User: How does this nanobody sit on its target, the guanine nucleotide exchange factor MSS4?

Starting nanobody: QVQLVESGGGLVQPGRSLRLSCAASGYTFEPPYMAWYRQAPGKQRELVASINLNGEAKYADSVKGRFTISRDNGKNTVYLQMNSLKPEDTAVYYCNVPRGGYWGQGTQVTVSS

MSS4: MEEAAAAAAAAAAGEEEEEEAAAAGRERELVSADGRNRKAVLCQRCGSRVLLPGAALFSQRQLFLPSMRKKPALVDGSDPDGDLLQDHWLVDDMFSFENVGFTKDVGNIKFLVCADCEIGPIGWHCLDDKKSFYVALERVSHE

Backbone model:
């Protein structure tokens, strides 16, 4: 009993440590020494480029994004489903975006979508903070 | 079915003005910025001016002080006011939004004495 419990605890600790190492490895692969995106940021569905390498700053902020769907710009914002996402590419200049579109306002928020295939939300913007545009790492790909 | 339709080009004498318009349609989102490019014969397209949703504008050095970009977000329309035109401004002018390489047919601007 005590040996089996210790072995189970060691195995669980090993799995958690491996996940943390993999996450740290992914962050080092994606984030430069100065905190910027090492790779281009792309739409997961169609591959259209959202940001060039170096265009955004890695930022951790807990933001709620509705579930991914096609043409979210037509939704009135009543969908309760979504994710609390922590890791984002922070952009301070709208001119840095390539194939991105903005939804209509939902309260004081605009969401970001892929301009080519219209899937999203891939990002989040508060109208009260004109210089902060967030693209969720989990909702894009990197190449 | 995104469409970009440029208009307002023409033949004018140096020192005169023209106003270009571009109507954008066929998409369900608001573009973060709209831009004007131009292409002279045998040259690559170059950015002339751009304007974002907040009305912040950028200009190529060659047109600063002479050209003014503006937009009507309600109509998804962008304008280019071109004052003090010079022969080197002669080109086909295109509008563009940040989306998959969409371009209209352009509008010809010719500045000649």
């Amino acid at each position: 009993m005590e040996e089996a419990a210790a072995a189970a605890a060691a195995a669980a600790a090993g799995e958690e440590e491996e996940e943390e190492a993999a996450a740290a490895g992914r962050e080092r692969e994606l984030v430069s020494a100065d905190g910027r995106n090492r790779k281009a940021v792309l739409c997961q569905r169609c591959g259209s480029r959202v940001l060039l390498p170096g265009a955004a700053l890695f930022s951790q902020r807990q933001l709620f994004l509705p579930s991914m769907r096609k043409k979210p710009a037509l939704v009135d914002g009543s969908d309760p489903d979504g994710d609390l996402l922590q890791d984002h590419w922070l952009v301070d200049d709208m001119f840095s975006f390539e194939n991105v579109g903005f939804t209509k306002d939902v309260g004081n928020i605009k969401f970001l979508v892929c301009a080519d295939c219209e899937i999203g939300p891939i990002g989040w913007h508060c109208l009260d903070d004109k210089k902060s545009f967030y693209v969720a790492l989990e909702r894009v790909s990197h190449e | 079915q995104v469409q970009l339709v440029e208009s307002g080009g023409g033949l004018v004498q140096p020192g005169r003005s023209l106003r270009l318009s571009c109507a954008a349609s066929g998409y369900t989102f608001e573009p973060p910025y709209m831009a004007w490019y131009r292409q002279a014969p045998g040259k690559q397209r170059e950015l002339v001016a751009s304007i974002n949703l907040n009305g912040e504008a950028k200009y190529a050095d060659s047109v600063k002080g002479r050209f003014t970009i503006s937009r009507d977000n309600g109509k998804n329309t962008v304008y280019l006011q071109m004052n003090s035109l010079k022969p080197e401004d002669t080109a086909v002018y295109y509008c563009n939004v940040p989306r998959g390489g969409y371009w209209g047919q352009g509008t010809q601007v010719t500045v000649s004495s």

Expert: All structures and binding effects here are inferred by computation, not observed. Residues are numbered sequentially along each chain, without an antibody scheme.

In the binder's CDR1, F29 lies against target G101, V113, A115 and E118. Binder E30 pairs its backbone with that of target F102 and forms a salt bridge with target K110. Binder P32 and Y33, together with S50, N52, L53, N54 and K58 of CDR2, gather around a hydrophobic patch formed by target M94, F95 and F102. From CDR3, binder R99 reaches target A115 and D116.

User: Binder Y33 covers target M94 and F95 and hydrogen-bonds to the target F97 backbone, while binder S50 touches target F95. Could Y33N+S50N cost the binder some of its predicted grip?

Expert: No, the modelled grip stays about as before, so the starting design remains the current lead. Both asparagines touch target F95, and binder N33 hydrogen-bonds to the target M94 backbone, which may offset the missing ring.

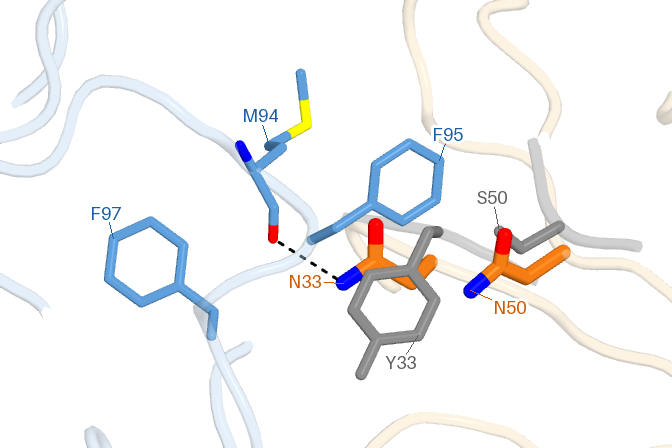
Y33N+S50N beside target M94, F95 and F97, with old side chains in gray, new ones in orange and target residues in blue. Throughout, dashed lines are the polar contacts of just the one model drawn; only those that persist from model to model count as bonds in the text.

User: Binder P32 rests on target M94 and F102, and binder S50 on target F95. True or false: P32D+S50T strengthens predicted binding.

Expert: False; predicted binding gets far weaker, and the nanobody cannot be placed reliably. A charge against the hydrophobic patch is a plausible cause, though the threonine may contribute.

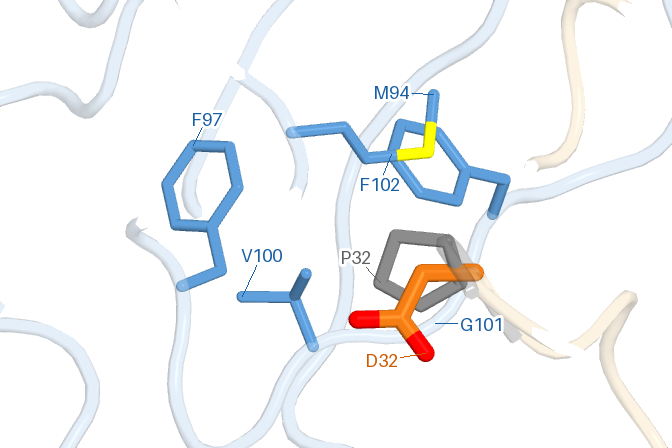
P32D among target M94, F97, V100 and F102.

User: Binder E56 only grazes target F95 and K131. Does E56D make the modelled binder stickier?

Expert: No, it is predicted to be about equally sticky. The aspartate still grazes target F95, and shortening a peripheral side chain while keeping its charge seems to matter little.

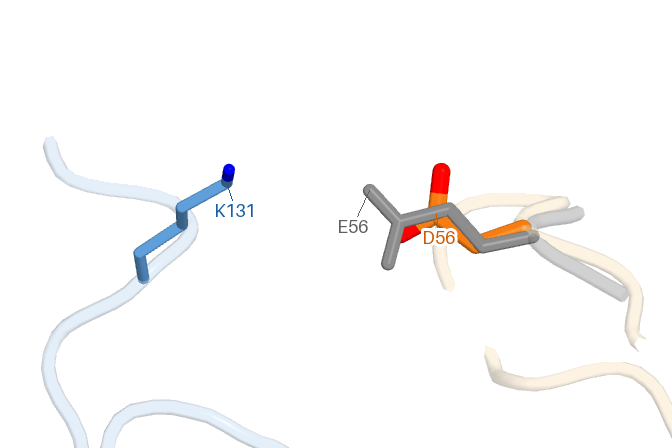
E56D near target K131.

User: Binder R99 lies against target A115 and D116 and hydrogen-bonds to their backbones, while binder E56 sits at the rim. Could E56L+R99K loosen the predicted grip?

Expert: Yes, the computed grip loosens greatly, leaving no dependable binding position. Lysine may fail to reproduce arginine's hydrogen bonds, and leucine removes a charge near target K131, but their effects cannot be separated.

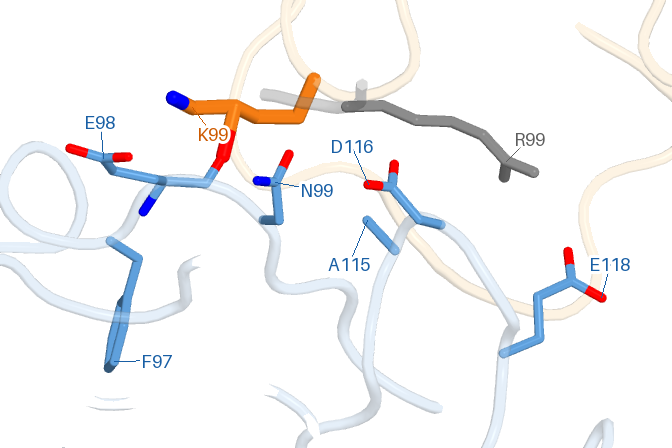
R99K near target A115, D116 and E118.

User: Binder P32, Y33 and K58 together cover target M94, F95 and F102. True or false: P32L+Y33I+K58A improves computed binding.

Expert: False; binding is predicted to be much weaker, and how this mutant docks is uncertain. Reshaping so much of the surface facing the patch probably spoils the fit, even though every new side chain is nonpolar.

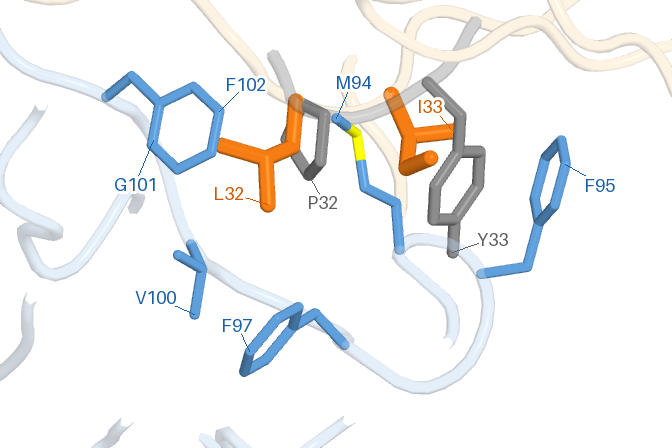
P32L+Y33I beside target M94, F95, F97 and F102.

User: Does Y33I alone, removing the tyrosine that meets target M94, F95 and F97, make for a stickier binder in the predictions?

Expert: No, predicted stickiness is about the same. Isoleucine keeps the packing on target M94 and F95 without the hydrogen bond, while binder N54 shifts from target M94 to K130. That bond appears dispensable, and the previous loss likely involves P32L, K58A or the combination.

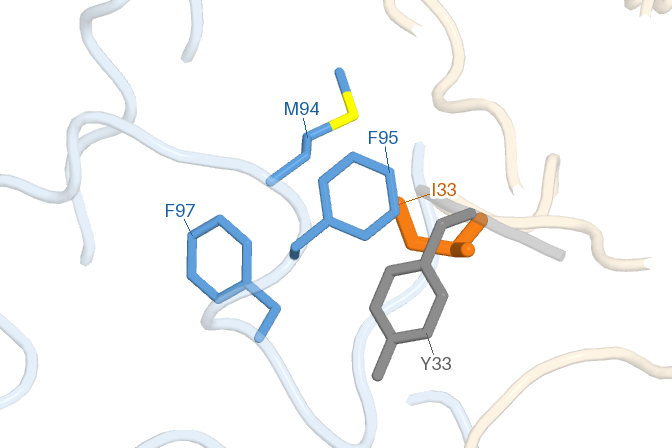
Y33I beside target M94, F95 and F97.

User: Binder Y33 and S50 share target F95, and binder Y102 brushes target D116. Could Y33R+S50F+Y102H cost some modelled grip?

Expert: Yes, the predicted grip loosens. Binder R33 and F50 both touch target F95, and the arginine keeps the bond to the target F97 backbone. Binder H102 has no lasting contact, and binder N54 leaves target M94. Added charge or bulk near the patch may be responsible, though no single mutation can be blamed.

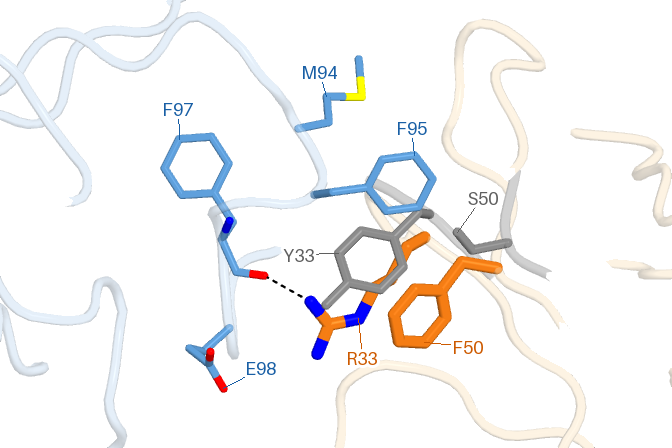
Y33R+S50F around target M94, F95, F97 and E98.

User: Binder T28 touches target L74 and hydrogen-bonds to target E118, binder F29 lies by target V113, and binder L53 meets target M94 and F102. True or false: T28K+F29R+L53F strengthens predicted binding.

Expert: False; computed binding falls sharply, and no trustworthy arrangement emerges. Trading a well-packed ring for a charged side chain is a likely cause, with the other mutations possibly adding to it.

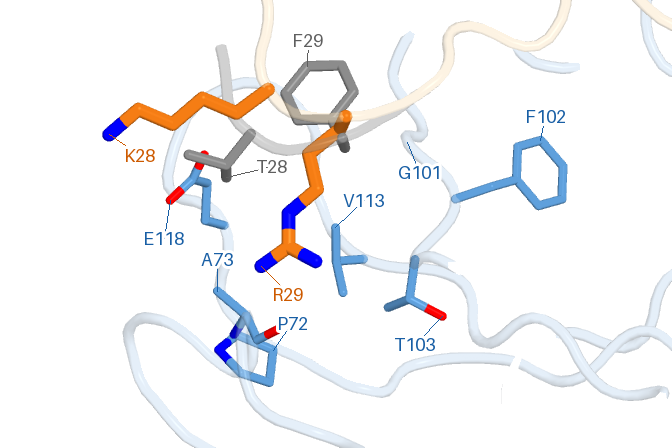
T28K+F29R near target G101, V113 and E118.

User: Binder N52 sits against target M94 and F95. Is N52H expected to make the binder stickier?

Expert: No, it is predicted to be far less sticky, with no settled placement on the target. A rigid imidazole ring may simply not fit this spot beside the patch.

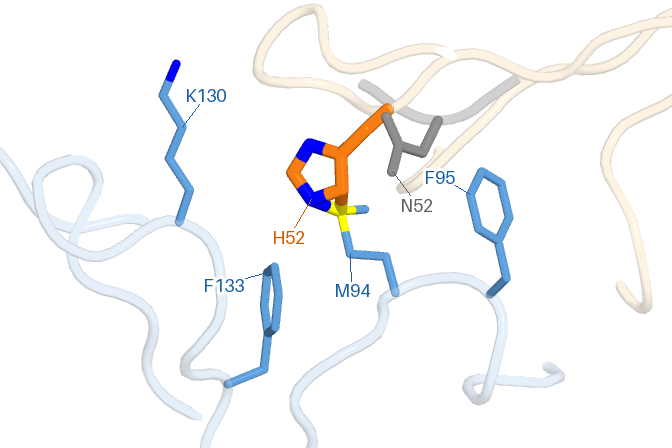
N52H among target M94, F95, K130 and F133.

User: Back at the rim, binder E56 lightly touches target F95 and K131. Could E56Y weaken the predicted grip?

Expert: Yes, the modelled grip loosens a great deal. The tyrosine only skims target F95, K130 and K131, and binder N54 loses target M94. These small changes hardly explain so large a drop, though an acid may be useful near those lysines, consistent with E56D being tolerated.

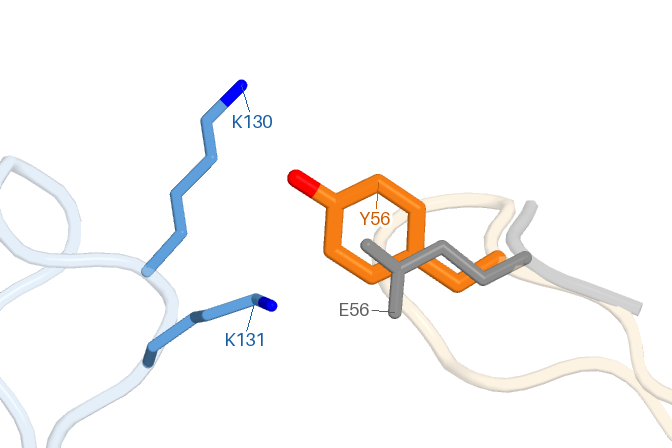
E56Y near target K130 and K131.

User: Binder T28 meets target L74 and E118, binder N52 meets target M94 and F95, and binder Y102 brushes target D116. True or false: T28N+N52L+Y102D improves modelled binding.

Expert: False; predicted binding is essentially unchanged. Binder N28 keeps both partners and adds a backbone hydrogen bond to target E118, binder L52 still packs against the patch, and binder D102 makes no stable contact. Binder L53 gains target K110, while binder Y33 loses its bond to target F97, so gains and losses may cancel.

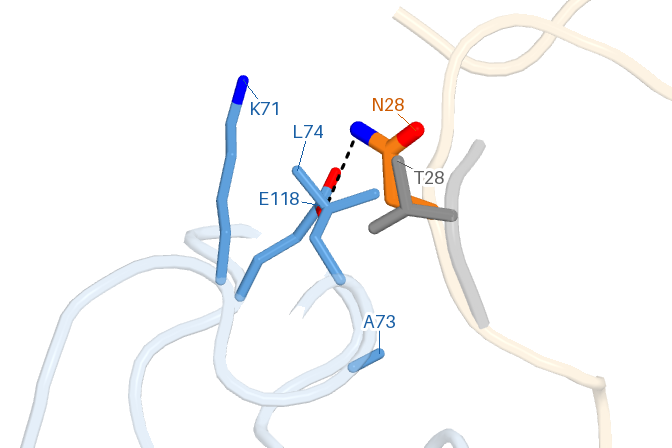
T28N near target K71, A73, L74 and E118.

User: Does R99Y, replacing the arginine that holds target A115 and D116, make the computed binder stickier?

Expert: Yes, it is predicted to be stickier, and this mutant becomes the current lead. The tyrosine lies against target V100, G101 and A115. Binder F29 trades target A115 for K71, P72 and F102, and binder Y33 loses its bond to target F97. The new ring packing plausibly outweighs the lost hydrogen bonds.

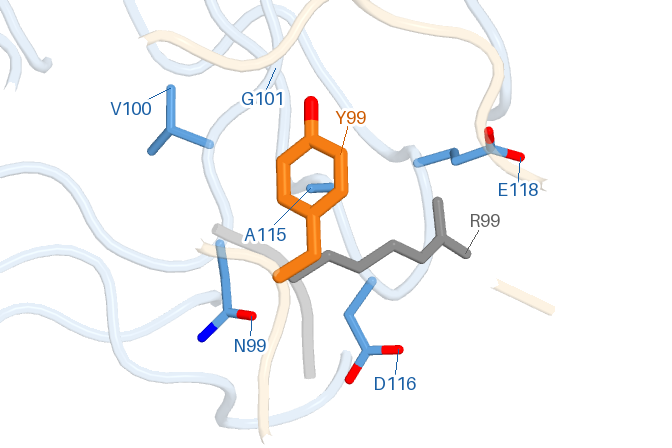
R99Y beside target V100, G101, A115 and D116.

User: In the current lead, F29 nestles among target K71, P72, G101, F102, T103, V113 and E118, and binder E30 pairs backbones with target F102. Could F29V+E30L cost some predicted grip?

Expert: Yes, the computed grip loosens. Binder L30 preserves the backbone bond and binder T28 picks up target L74, but binder V29 reaches only target G101, F102 and V113. Valine probably underfills the site, although losing the glutamate's charge could also count.

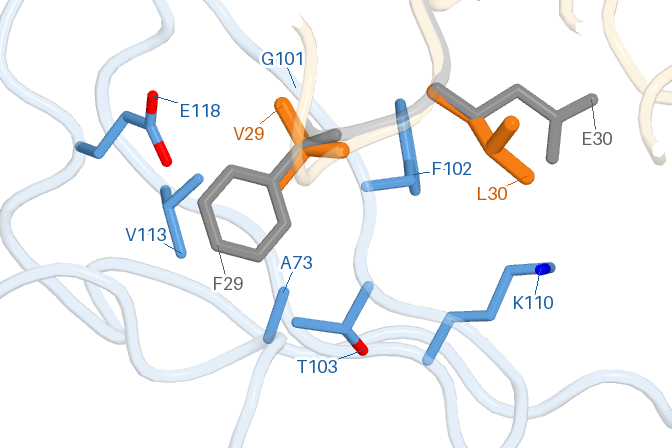
F29V+E30L near target G101, F102, K110 and V113.

User: Binder N52 still touches target M94 and F95. True or false: N52S strengthens predicted binding.

Expert: False; modelled binding hardly changes, and the current lead stays. Serine keeps both contacts, binder E56 settles against target F95, and binder Y33 loses target M94. The position seems to accept several side chains that lack a ring.

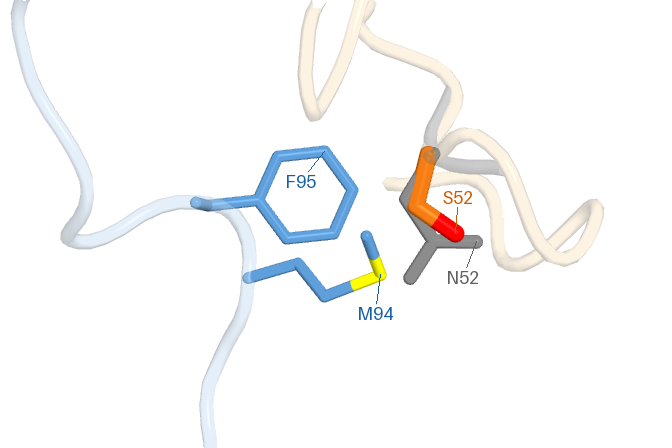
N52S beside target M94 and F95.

User: Binder P31 scarcely reaches target V100. Does P31G make the modelled binder stickier?

Expert: No, it is predicted to be much less sticky. The glycine just brushes target F102, while binder F29 gives up target K71, P72 and F102 and regains target A115. Proline restricts the backbone and glycine frees it, so this proline may serve by holding CDR1 in shape.

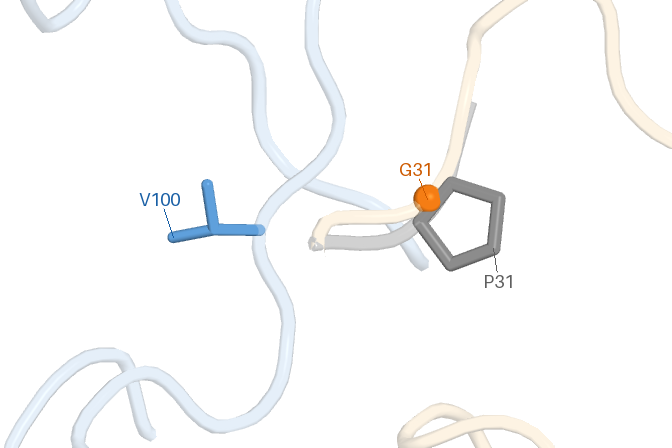
P31G near target V100.

User: Binder F29 fills the site around target V113, and binder Y99 covers target V100, G101 and A115. Could F29K+Y99I loosen the expected grip?

Expert: Yes, the predicted grip loosens severely, and the mutant has no convincing docked position. Losing both aromatic rings probably strips away important packing, though the share of each is unknown.

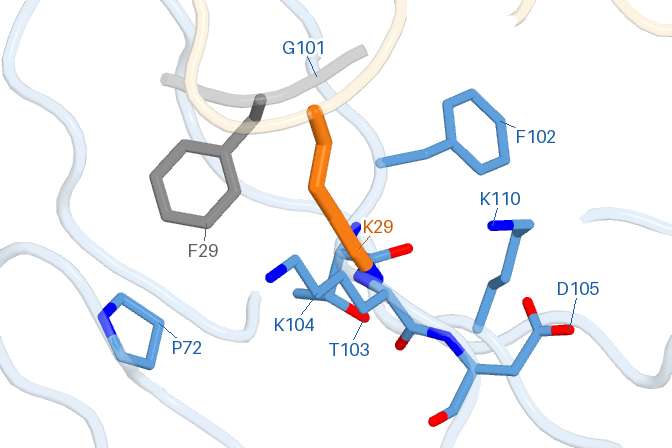
F29K laid onto the earlier design's pose, near target P72, G101, F102 and T103.

User: Binder P32 now touches target M94, F97 and F102, while binder Y33 and N52 touch target M94 and F95. True or false: P32A+Y33I+N52S strengthens computed binding.

Expert: True, predicted binding improves, and these mutations join R99Y in the current lead. Binder A32 touches target F102 and pairs backbones with target V100, while binder I33 and S52 retain target M94 and F95. Binder F29 swaps target K71, P72 and F102 for A115, binder L53 gains target K110, and binder E56 approaches the like-charged target D93.

Alanine has the backbone NH that proline lacks, which could explain the new bond. Y33I and N52S each look neutral alone, but P32A never appears by itself, so the gain belongs to the combination.

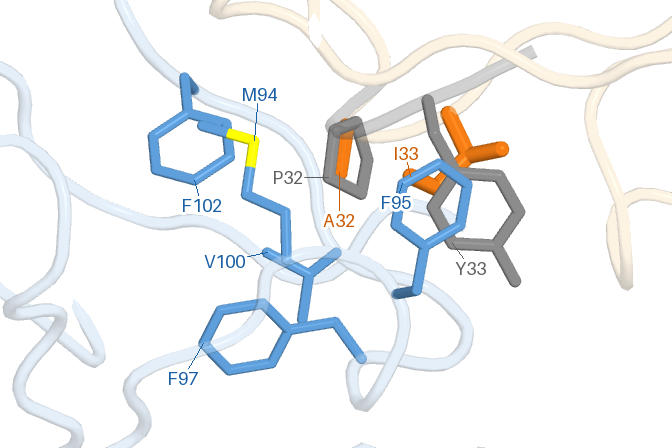
P32A+Y33I beside target M94, F95, V100 and F102.

User: Binder G100 grazes target N99, and binder G101 has no consistent target contact. Does G100S+G101D raise predicted stickiness?

Expert: Yes, the mutant is computed to be stickier and becomes the current lead. The serine still only grazes target N99 and the aspartate finds no steady partner, so contacts do not explain the gain. Replacing glycines might stiffen CDR3.

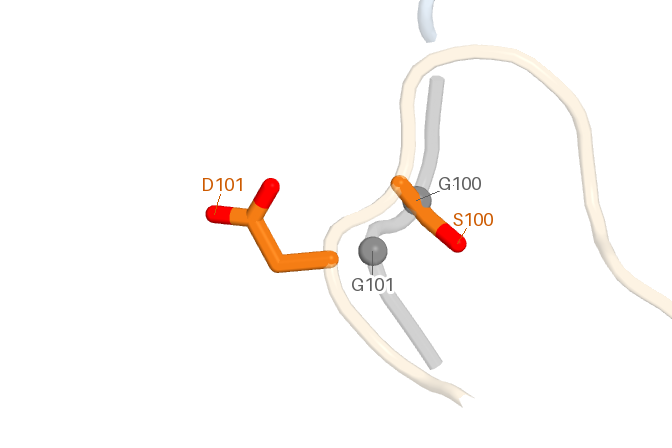
G100S+G101D in the binder, with no target residue close enough to be drawn.

User: Which design comes out best overall?

Expert: The one carrying P32A+Y33I+N52S+R99Y+G100S+G101D, which is predicted to bind far better than the start, with a confidently modelled interface.

Its sequence: QVQLVESGGGLVQPGRSLRLSCAASGYTFEPAIMAWYRQAPGKQRELVASISLNGEAKYADSVKGRFTISRDNGKNTVYLQMNSLKPEDTAVYYCNVPYSDYWGQGTQVTVSS

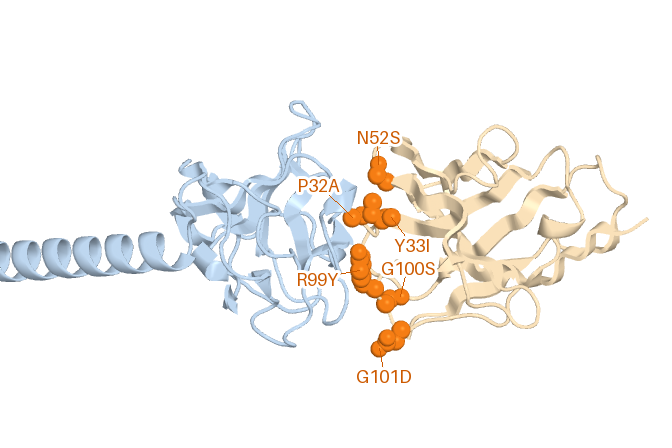
The whole final complex, with the target in pale blue, the binder in pale orange and side chains that differ from the start as orange spheres.

User: What does this target want from a binder?

Expert: The predictions favor close coverage of target M94, F95 and F102, supplied here by binder A32, I33, S52, L53, N54, E56 and K58. They also favor backbone pairing, from binder E30 to target F102 and from binder A32 to target V100. Around these, binder T28 hydrogen-bonds to target E118, and binder E30 and E56 form salt bridges with target K110 and K131, respectively.

On the binder, the preferred side chains are phenylalanine at 29, proline at 31, something small at 32, an acid at 56 and tyrosine at 99. That tyrosine ends up against target E98, so its exact partners are less certain. Serine at 100 and aspartate at 101 are favored as a pair, and 33 tolerates isoleucine in place of its ring.

The clearest things to avoid in the binder are glycine at 31, histidine at 52 and tyrosine at 56, each of which alone greatly weakens predicted binding. Combined mutants also argue, less directly, against valine or a positive charge at 29 and against aspartate or leucine at 32.